# Side-chain preferences of a minibinder against a bacterial flavodoxin

The target is a bacterial flavodoxin, one of a family of small electron-transfer proteins. The site combines loops bearing polar and hydrophobic residues with a lysine-rich helix.

Target sequence: MKSIVVYSSQTGNTKKLAETIYENLTDDKAICKIEDAPDPSDFDIVCLGFWLMAGKPDPKSQEYLKKITNQKLFLFATHGASSQSQHAQQALETARTMASQANIIGSFNCPGEVNPKVIKKASSKPEPPVWLKDAPNAEGHPDSKDLEQLTQTLKQCFA

Starting binder, 64 residues in four helices: QSEESRIEDFIFLDFLSGEGSEYFDNGDNREFEQLVRSYVREYFPSPEADRYVRRFFRRFVYNQ

The predicted pose of the binder on its target:
């Protein structure tokens, strides 16, 4: 079985998940950022990690999803504060639709640290958005508990 | 809450609260601004939306 982990990550949050997945795969495995990803047809298993834009995978990940045909597909993403876990689930579902012929073997999402500059700028508004109250709870994520949960999910999905 | 304030909240939540925040730290965000503008047009179809997005980026992103 030939496997690849492909990640689209700007801050490194989703990259941490990708690296953990790679470490838990067996021989005949590769990892790369999405800008360098080979055609998915060369692999039996694709693990794709993306970041979110308006509840959807980022544009490069959407382009890659359209190339997936009948491969086994594992999807992963990070979200900001806990109020955004639905956005991650929406984006995972959108990805499933875009790769509708794939054998979806599982998915995973967890918090990722929110940039403190974003928190500061959004907090400066006269009417700060309510989700900012939860943003500090994402500090330090993905953390060791997130990565342990990911490892358990991989064991279930690849069993 | 004004339409401009709602667009600001949309950009902060739907683009910048996750990994899109890298554009705060990298400096050159012209391509990212255009992408945000296209999504804002879809969700906020007023003729003022483009001006509000430009003002957002000038105020919160480019003046770092």

The binder's first helix lies against target M53, A54, Q84, V118, K125 and W131. Its second reaches target W51, the loop around Q10, and K117 and K121. The third meets target M53 and A54, and the fourth meets target K121. All structures and outcomes described here come from computational prediction and assessment of the interface, not from measurement.

## The binder's termini and the target loops

The first candidate changes Q to D at position 64 and is predicted to be neutral. The glutamine only grazes target K121, whereas the aspartate forms salt bridges with K117 and K121. Ion pairs at a chain end may be too mobile and solvated to add much, and the starting design is retained.

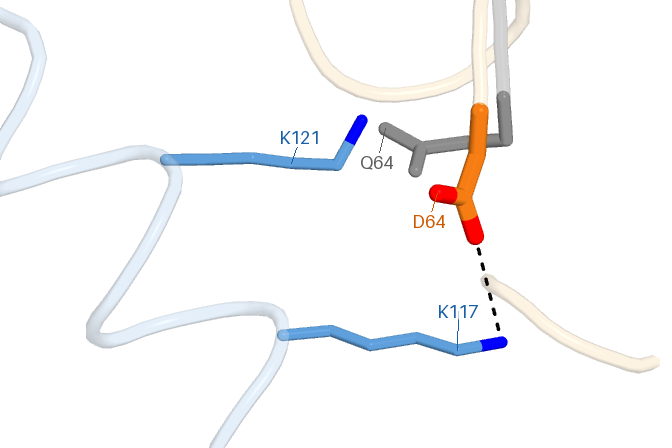
Q to D at binder position 64, with the old side chain in gray, the new one in orange, and target K117 and K121 in blue. Dashes in these pictures mark polar contacts in a single prediction; only those that persist from model to model count as bonds in the text.

Changing E to H at position 19 leaves computed binding about level, so it is not adopted. The glutamate hydrogen-bonds to target S9, T11 and T14 and to the nearby backbone, while histidine only rests against Q10 and W51. The contacts do not explain why losing this network costs so little.

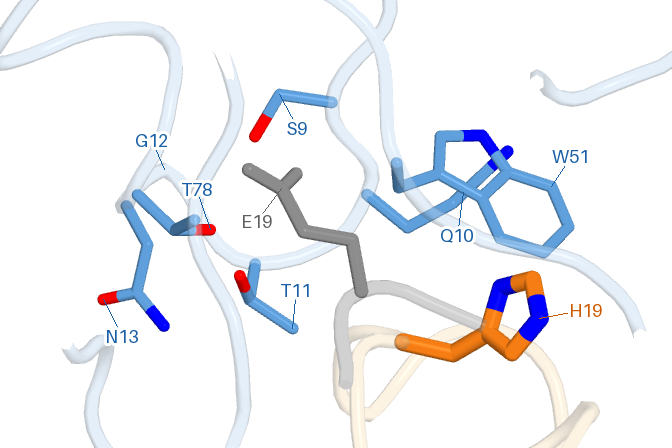
E to H at binder position 19, beside target residues S9 to N13 and W51.

The next candidate combines D to S at position 14 with S to T at position 17, and it outperforms the start in silico, becoming the best design so far. Binder S14 keeps the main-chain hydrogen bond to target A54. Binder T17 preserves the hydrogen bond to target Q84 and the contact with W131, and adds packing against Q84. Nearby, binder F12 gains target V118 and W131, though binder L13 loses its backbone bond to Q84. The added methyl group or the removed charge could be responsible, as neither is tested alone.

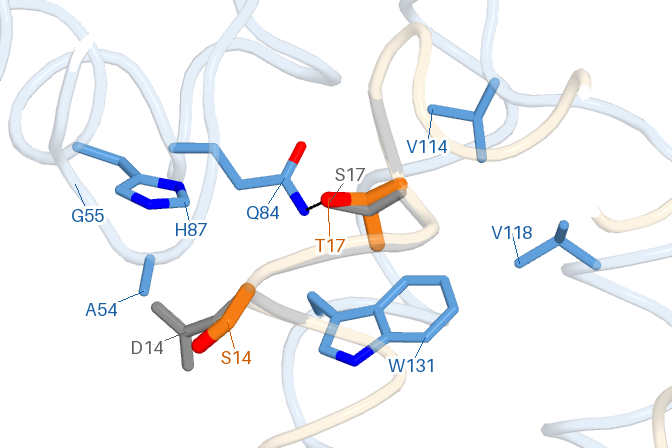
D to S at binder position 14 and S to T at position 17, with target A54, Q84 and W131.

Pairing Q to R at position 1 with E to S at position 19 gives a large predicted loss. The arginine bonds to the backbone of target E127 and P128, but the serine gives up the whole target loop around Q10 and touches only W51. Since histidine is tolerated, any cost at position 19 may reflect lost reach and bulk more than lost hydrogen bonds. The arginine, close to the like charge of target K125, may also contribute.

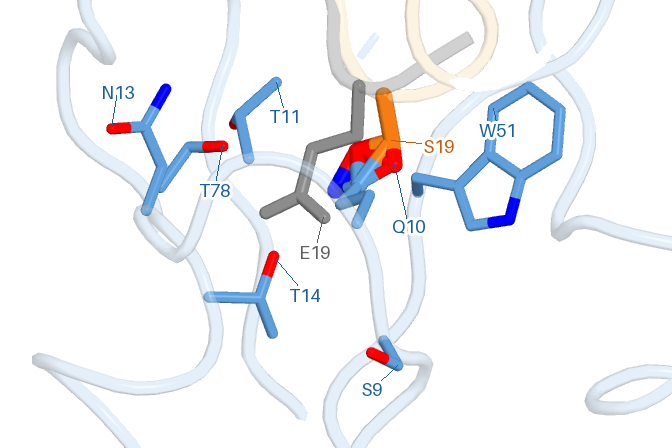
E to S at binder position 19, with target S9, Q10, T11, T14 and W51.

With F to Y at position 15 and F to E at position 60, computed binding falls sharply. Binder F15 lies against target M53 and A54, whereas the tyrosine contacts V118 instead, perhaps because its hydroxyl suits that nonpolar patch poorly. Position 60 trades packing against target K121 for a salt bridge. Either loss of hydrophobic contact could matter.

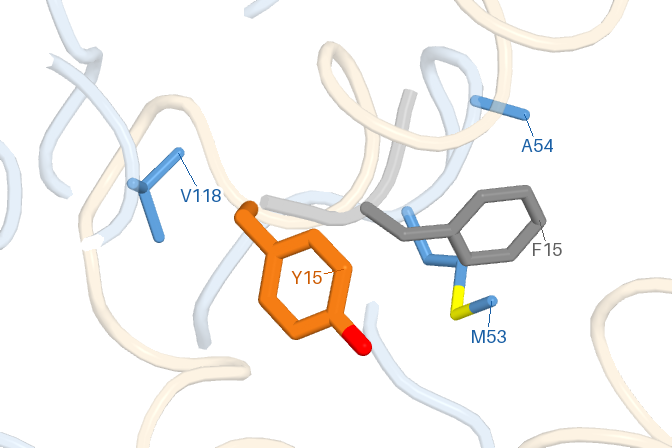
F to Y at binder position 15, with target M53, A54 and V118.

## Packing along the binder's first three helices

A change of F to L at position 24 makes little predicted difference, and phenylalanine stays. The ring spans target K117, V118 and K121, while leucine reaches only K121. Binder F60 gains a backbone hydrogen bond to that lysine, which may offset the smaller footprint.

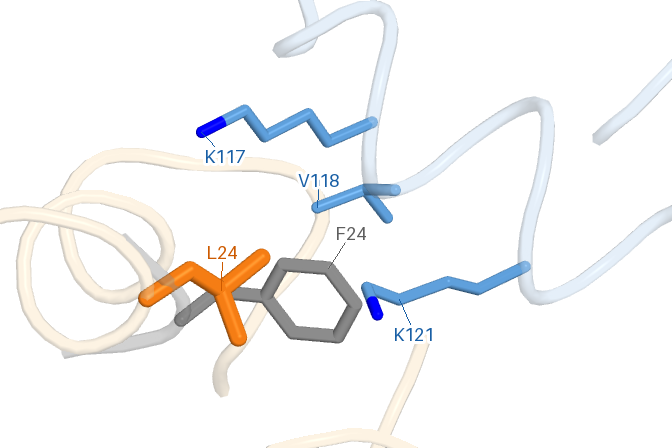
F to L at binder position 24, facing target K117, V118 and K121.

The candidate carrying Q to R at position 1 and Y to Q at position 23 underperforms in silico. The arginine forms a salt bridge and a backbone contact with target E127, but position 23 loses its packing against target W51 and merely brushes Q10. Loss of the aromatic contact is a plausible cause, although the arginine cannot be excluded.

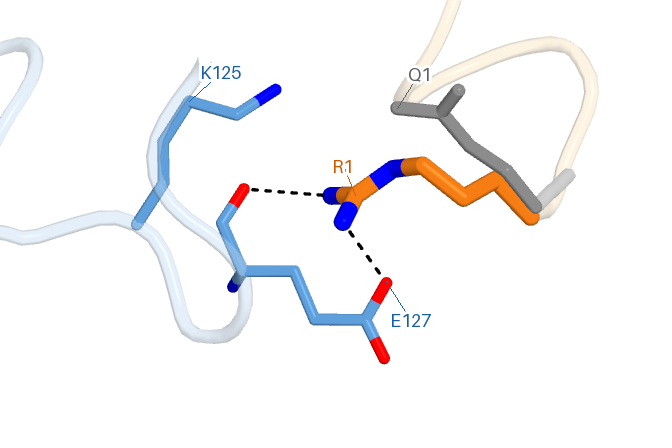
Q to R at binder position 1, near target K125 and E127.

On its own, Y to N at position 39 is predicted to be deleterious. Tyrosine covers target M53, A54 and K56, which the shorter, polar asparagine scarcely reaches. This loop appears to favor a broad side chain lying across it.

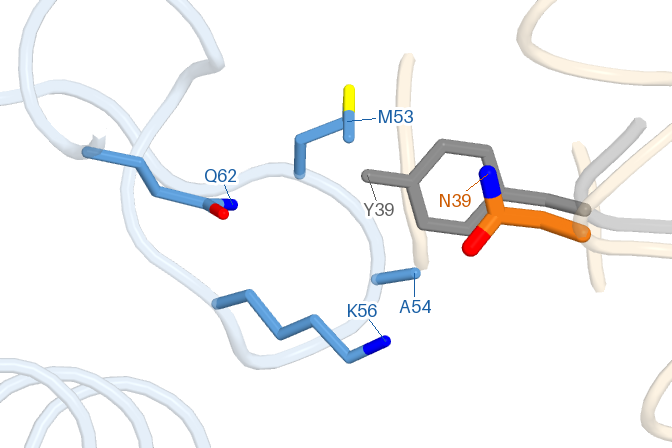
Y to N at binder position 39, with target M53, A54, K56 and Q62.

Computed binding goes down when L to Y at position 13 accompanies T to G at position 17. The tyrosine keeps contact with target Q84 and W131 and adds a hydrogen bond to H87. Glycine, however, surrenders the threonine's hydrogen bond to target Q84 and its packing against Q84 and W131. Glycine also tends to destabilize helices, making it the likelier, though unproven, cause.

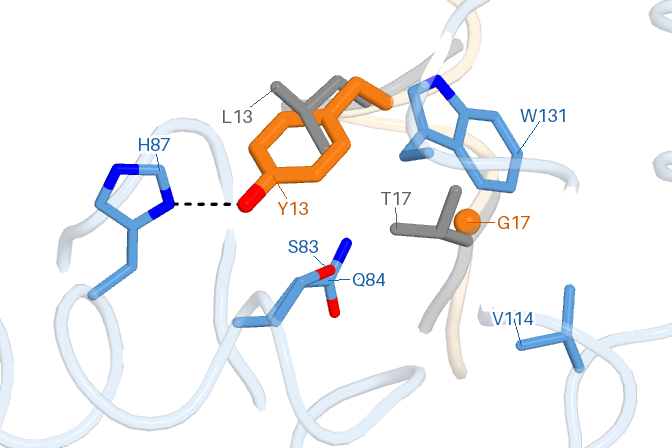
L to Y at binder position 13 and T to G at position 17, with target Q84, H87 and W131.

## Around target V118 and Q10

Together, L to F at position 16 and E to K at position 22 yield a predicted gain, and both are carried forward. Their partners remain the same: position 16 contacts target V118, and position 22 contacts target Q10. The ring may cover the valine more fully, or the lysine may ease repulsion within an acidic stretch of the binder, but the contacts do not settle this.

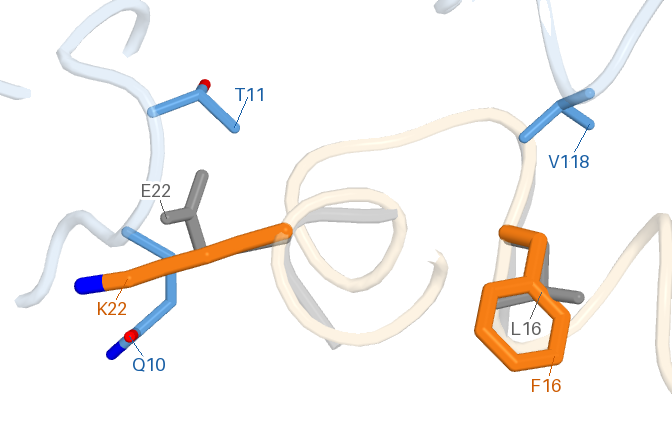
L to F at binder position 16 and E to K at position 22, with target Q10, T11 and V118.

In this background, F to L at position 24 is predicted to be beneficial and joins the best design so far. As before, leucine keeps target K121 while releasing K117 and V118, and binder F60 gains a backbone bond to K121. The same change was neutral earlier, so context seems to matter. With binder F16 now on target V118, a second ring nearby may cause crowding.

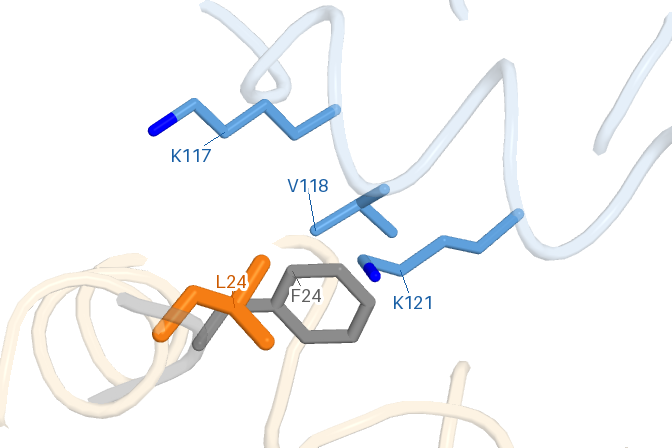
F to L at binder position 24, beside target K117, V118 and K121.

## The binder's first and fourth helices

Changing L to F at position 13 is neutral in silico and is not retained. Both side chains sit against target Q84, H87 and W131, suggesting that this surface has room for a ring but is adequately covered by leucine.

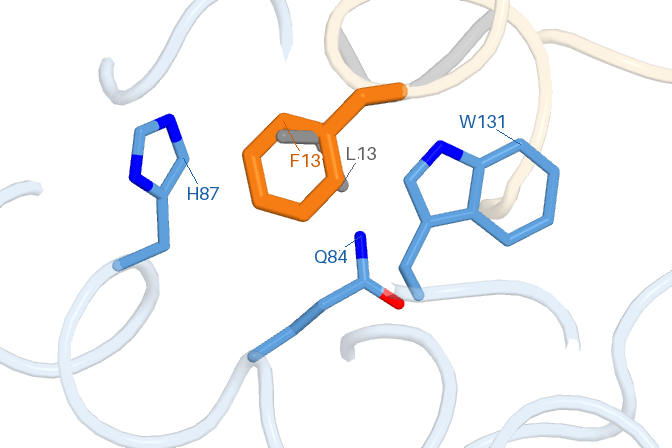
L to F at binder position 13, against target Q84, H87 and W131.

When L to F at position 13 is joined by Y to R at position 62, computed binding again holds steady, and neither is kept. Position 13 has the same partners as before, and neither residue at position 62 makes lasting contact with the target.

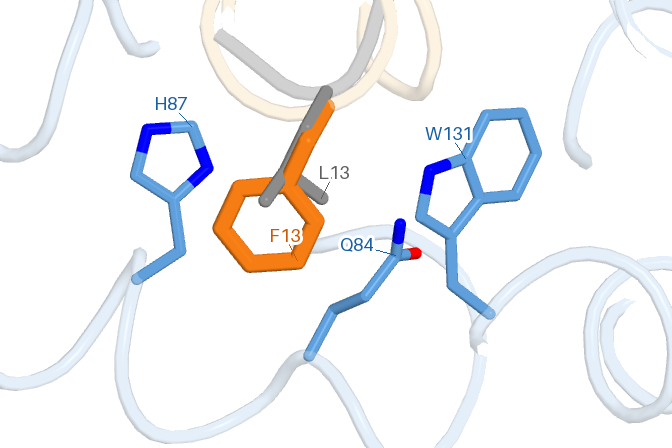
L to F at binder position 13, with target Q84, H87 and W131 nearby.

Combining R to L at position 59 with F to R at position 60 produces a predicted loss. Position 59 gives up only a glancing contact with target S124. Position 60 keeps its backbone bond to target K121 but no longer packs against it. Both candidates that put a charge here lose this packing and fare worse, consistent with a preference for a ring along the lysine's aliphatic stem, although each carries a second change.

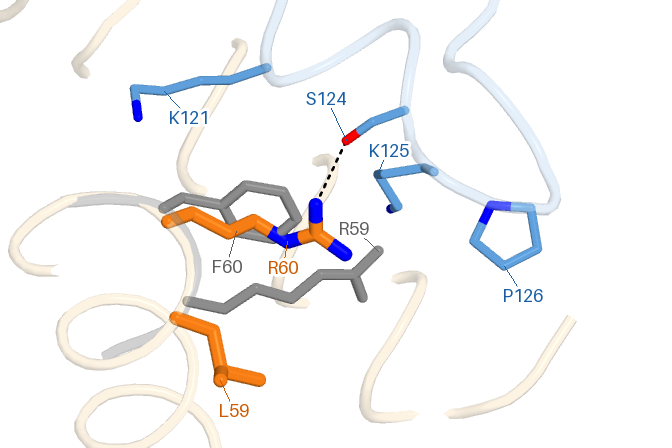
R to L at binder position 59 and F to R at position 60, with target K121, S124 and K125.

A candidate with F to W at position 10 and L to F at position 13 shows no clear predicted gain or loss and is set aside. Tryptophan settles against target A54, which the original ring hardly reaches, and binder F13 adds a backbone bond to target Q84. Binder F12 meanwhile loses contact with target K125, possibly cancelling these additions.

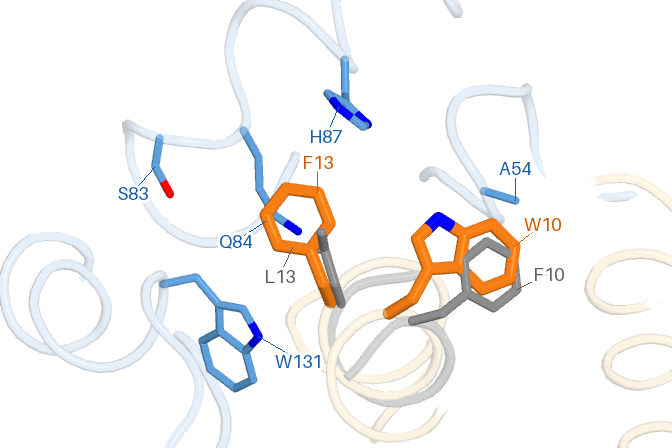
F to W at binder position 10 and L to F at position 13, with target A54, Q84, H87 and W131.

Alone, F to W at position 10 is also predicted to be neutral, leaving the best design so far unchanged. The same exchange recurs, with the indole gaining target A54 and binder F12 losing target K125. Extra bulk here seems to redistribute contact more than improve it.

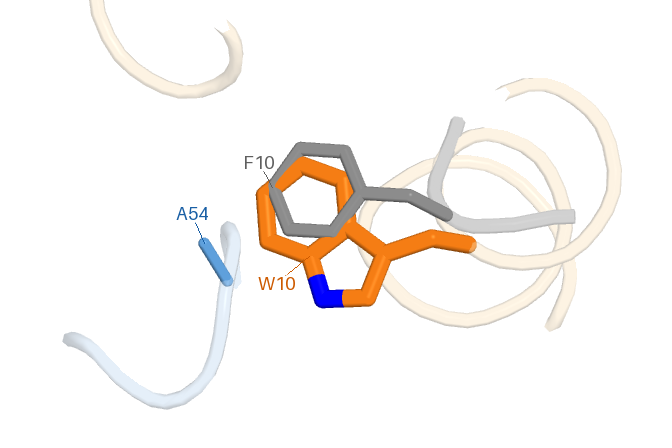
F to W at binder position 10, beside target A54.

The pair E to D at position 8 and F to L at position 16 lowers computed binding. Aspartate keeps the salt bridge to target K125 and leucine still touches target V118, but binder D9 and F32 lose target P129 and M53, respectively. The result fits a preference for phenylalanine at position 16, though the shorter acid may share the cost.

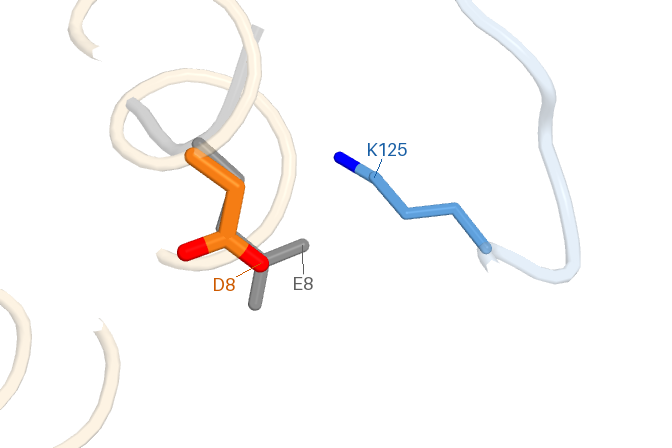
E to D at binder position 8, with target K125.

A single change of F to W at position 16 underperforms in silico. Either ring contacts target V118, but with tryptophan binder F12 shifts from target K125 to V118, and binder F32 loses target M53. The indole may be large enough to disturb the surrounding packing.

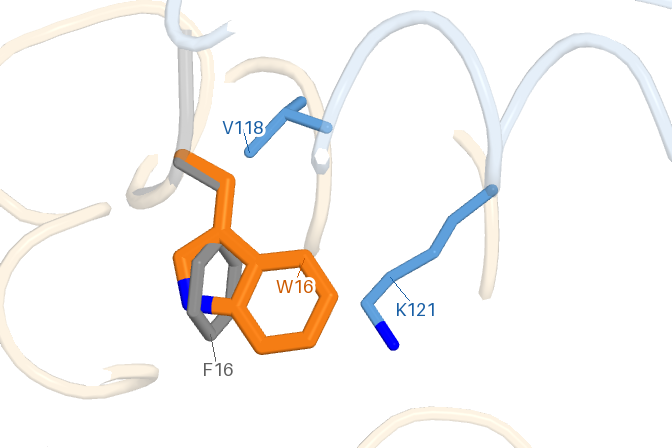
F to W at binder position 16, with target V118 and K121.

## The interface as a whole

The best design overall carries D to S at position 14, L to F at position 16, S to T at position 17, E to K at position 22 and F to L at position 24. It shows a large predicted gain over the start, and its interface is modelled with confidence.

Final sequence: QSEESRIEDFIFLSFFTGEGSKYLDNGDNREFEQLVRSYVREYFPSPEADRYVRRFFRRFVYNQ

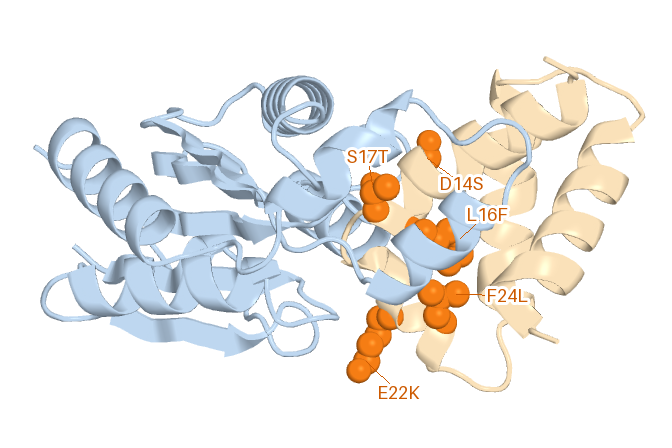
The final complex, with the target in pale blue, the binder in pale orange and the side chains that differ from the start as orange spheres.

The predictions favor a hydrophobic face on the binder's first helix. Position 16, on target V118, does best with phenylalanine, while position 13, on target Q84, H87 and W131, accepts leucine or phenylalanine. Serine 14 with threonine 17 is favored as a pair, as is lysine 22 with phenylalanine 16, and in that setting leucine is preferred at position 24. Binder Y39 is favored beside target M53 and A54. The case for keeping binder F15, Y23 and F60 is less direct, resting on paired changes.

Among polar contacts, the models place binder E19 in the target loop around Q10, where histidine is also tolerated, and binder E8 and D9 against target K125. They argue against tryptophan at position 16 and asparagine at 39, and more tentatively against very small residues at 17 or 19 and a charge at 60. New salt bridges at the binder's termini bring no predicted gain in the candidates examined, so the predictions favor preserving well-fitted packing over adding peripheral charge.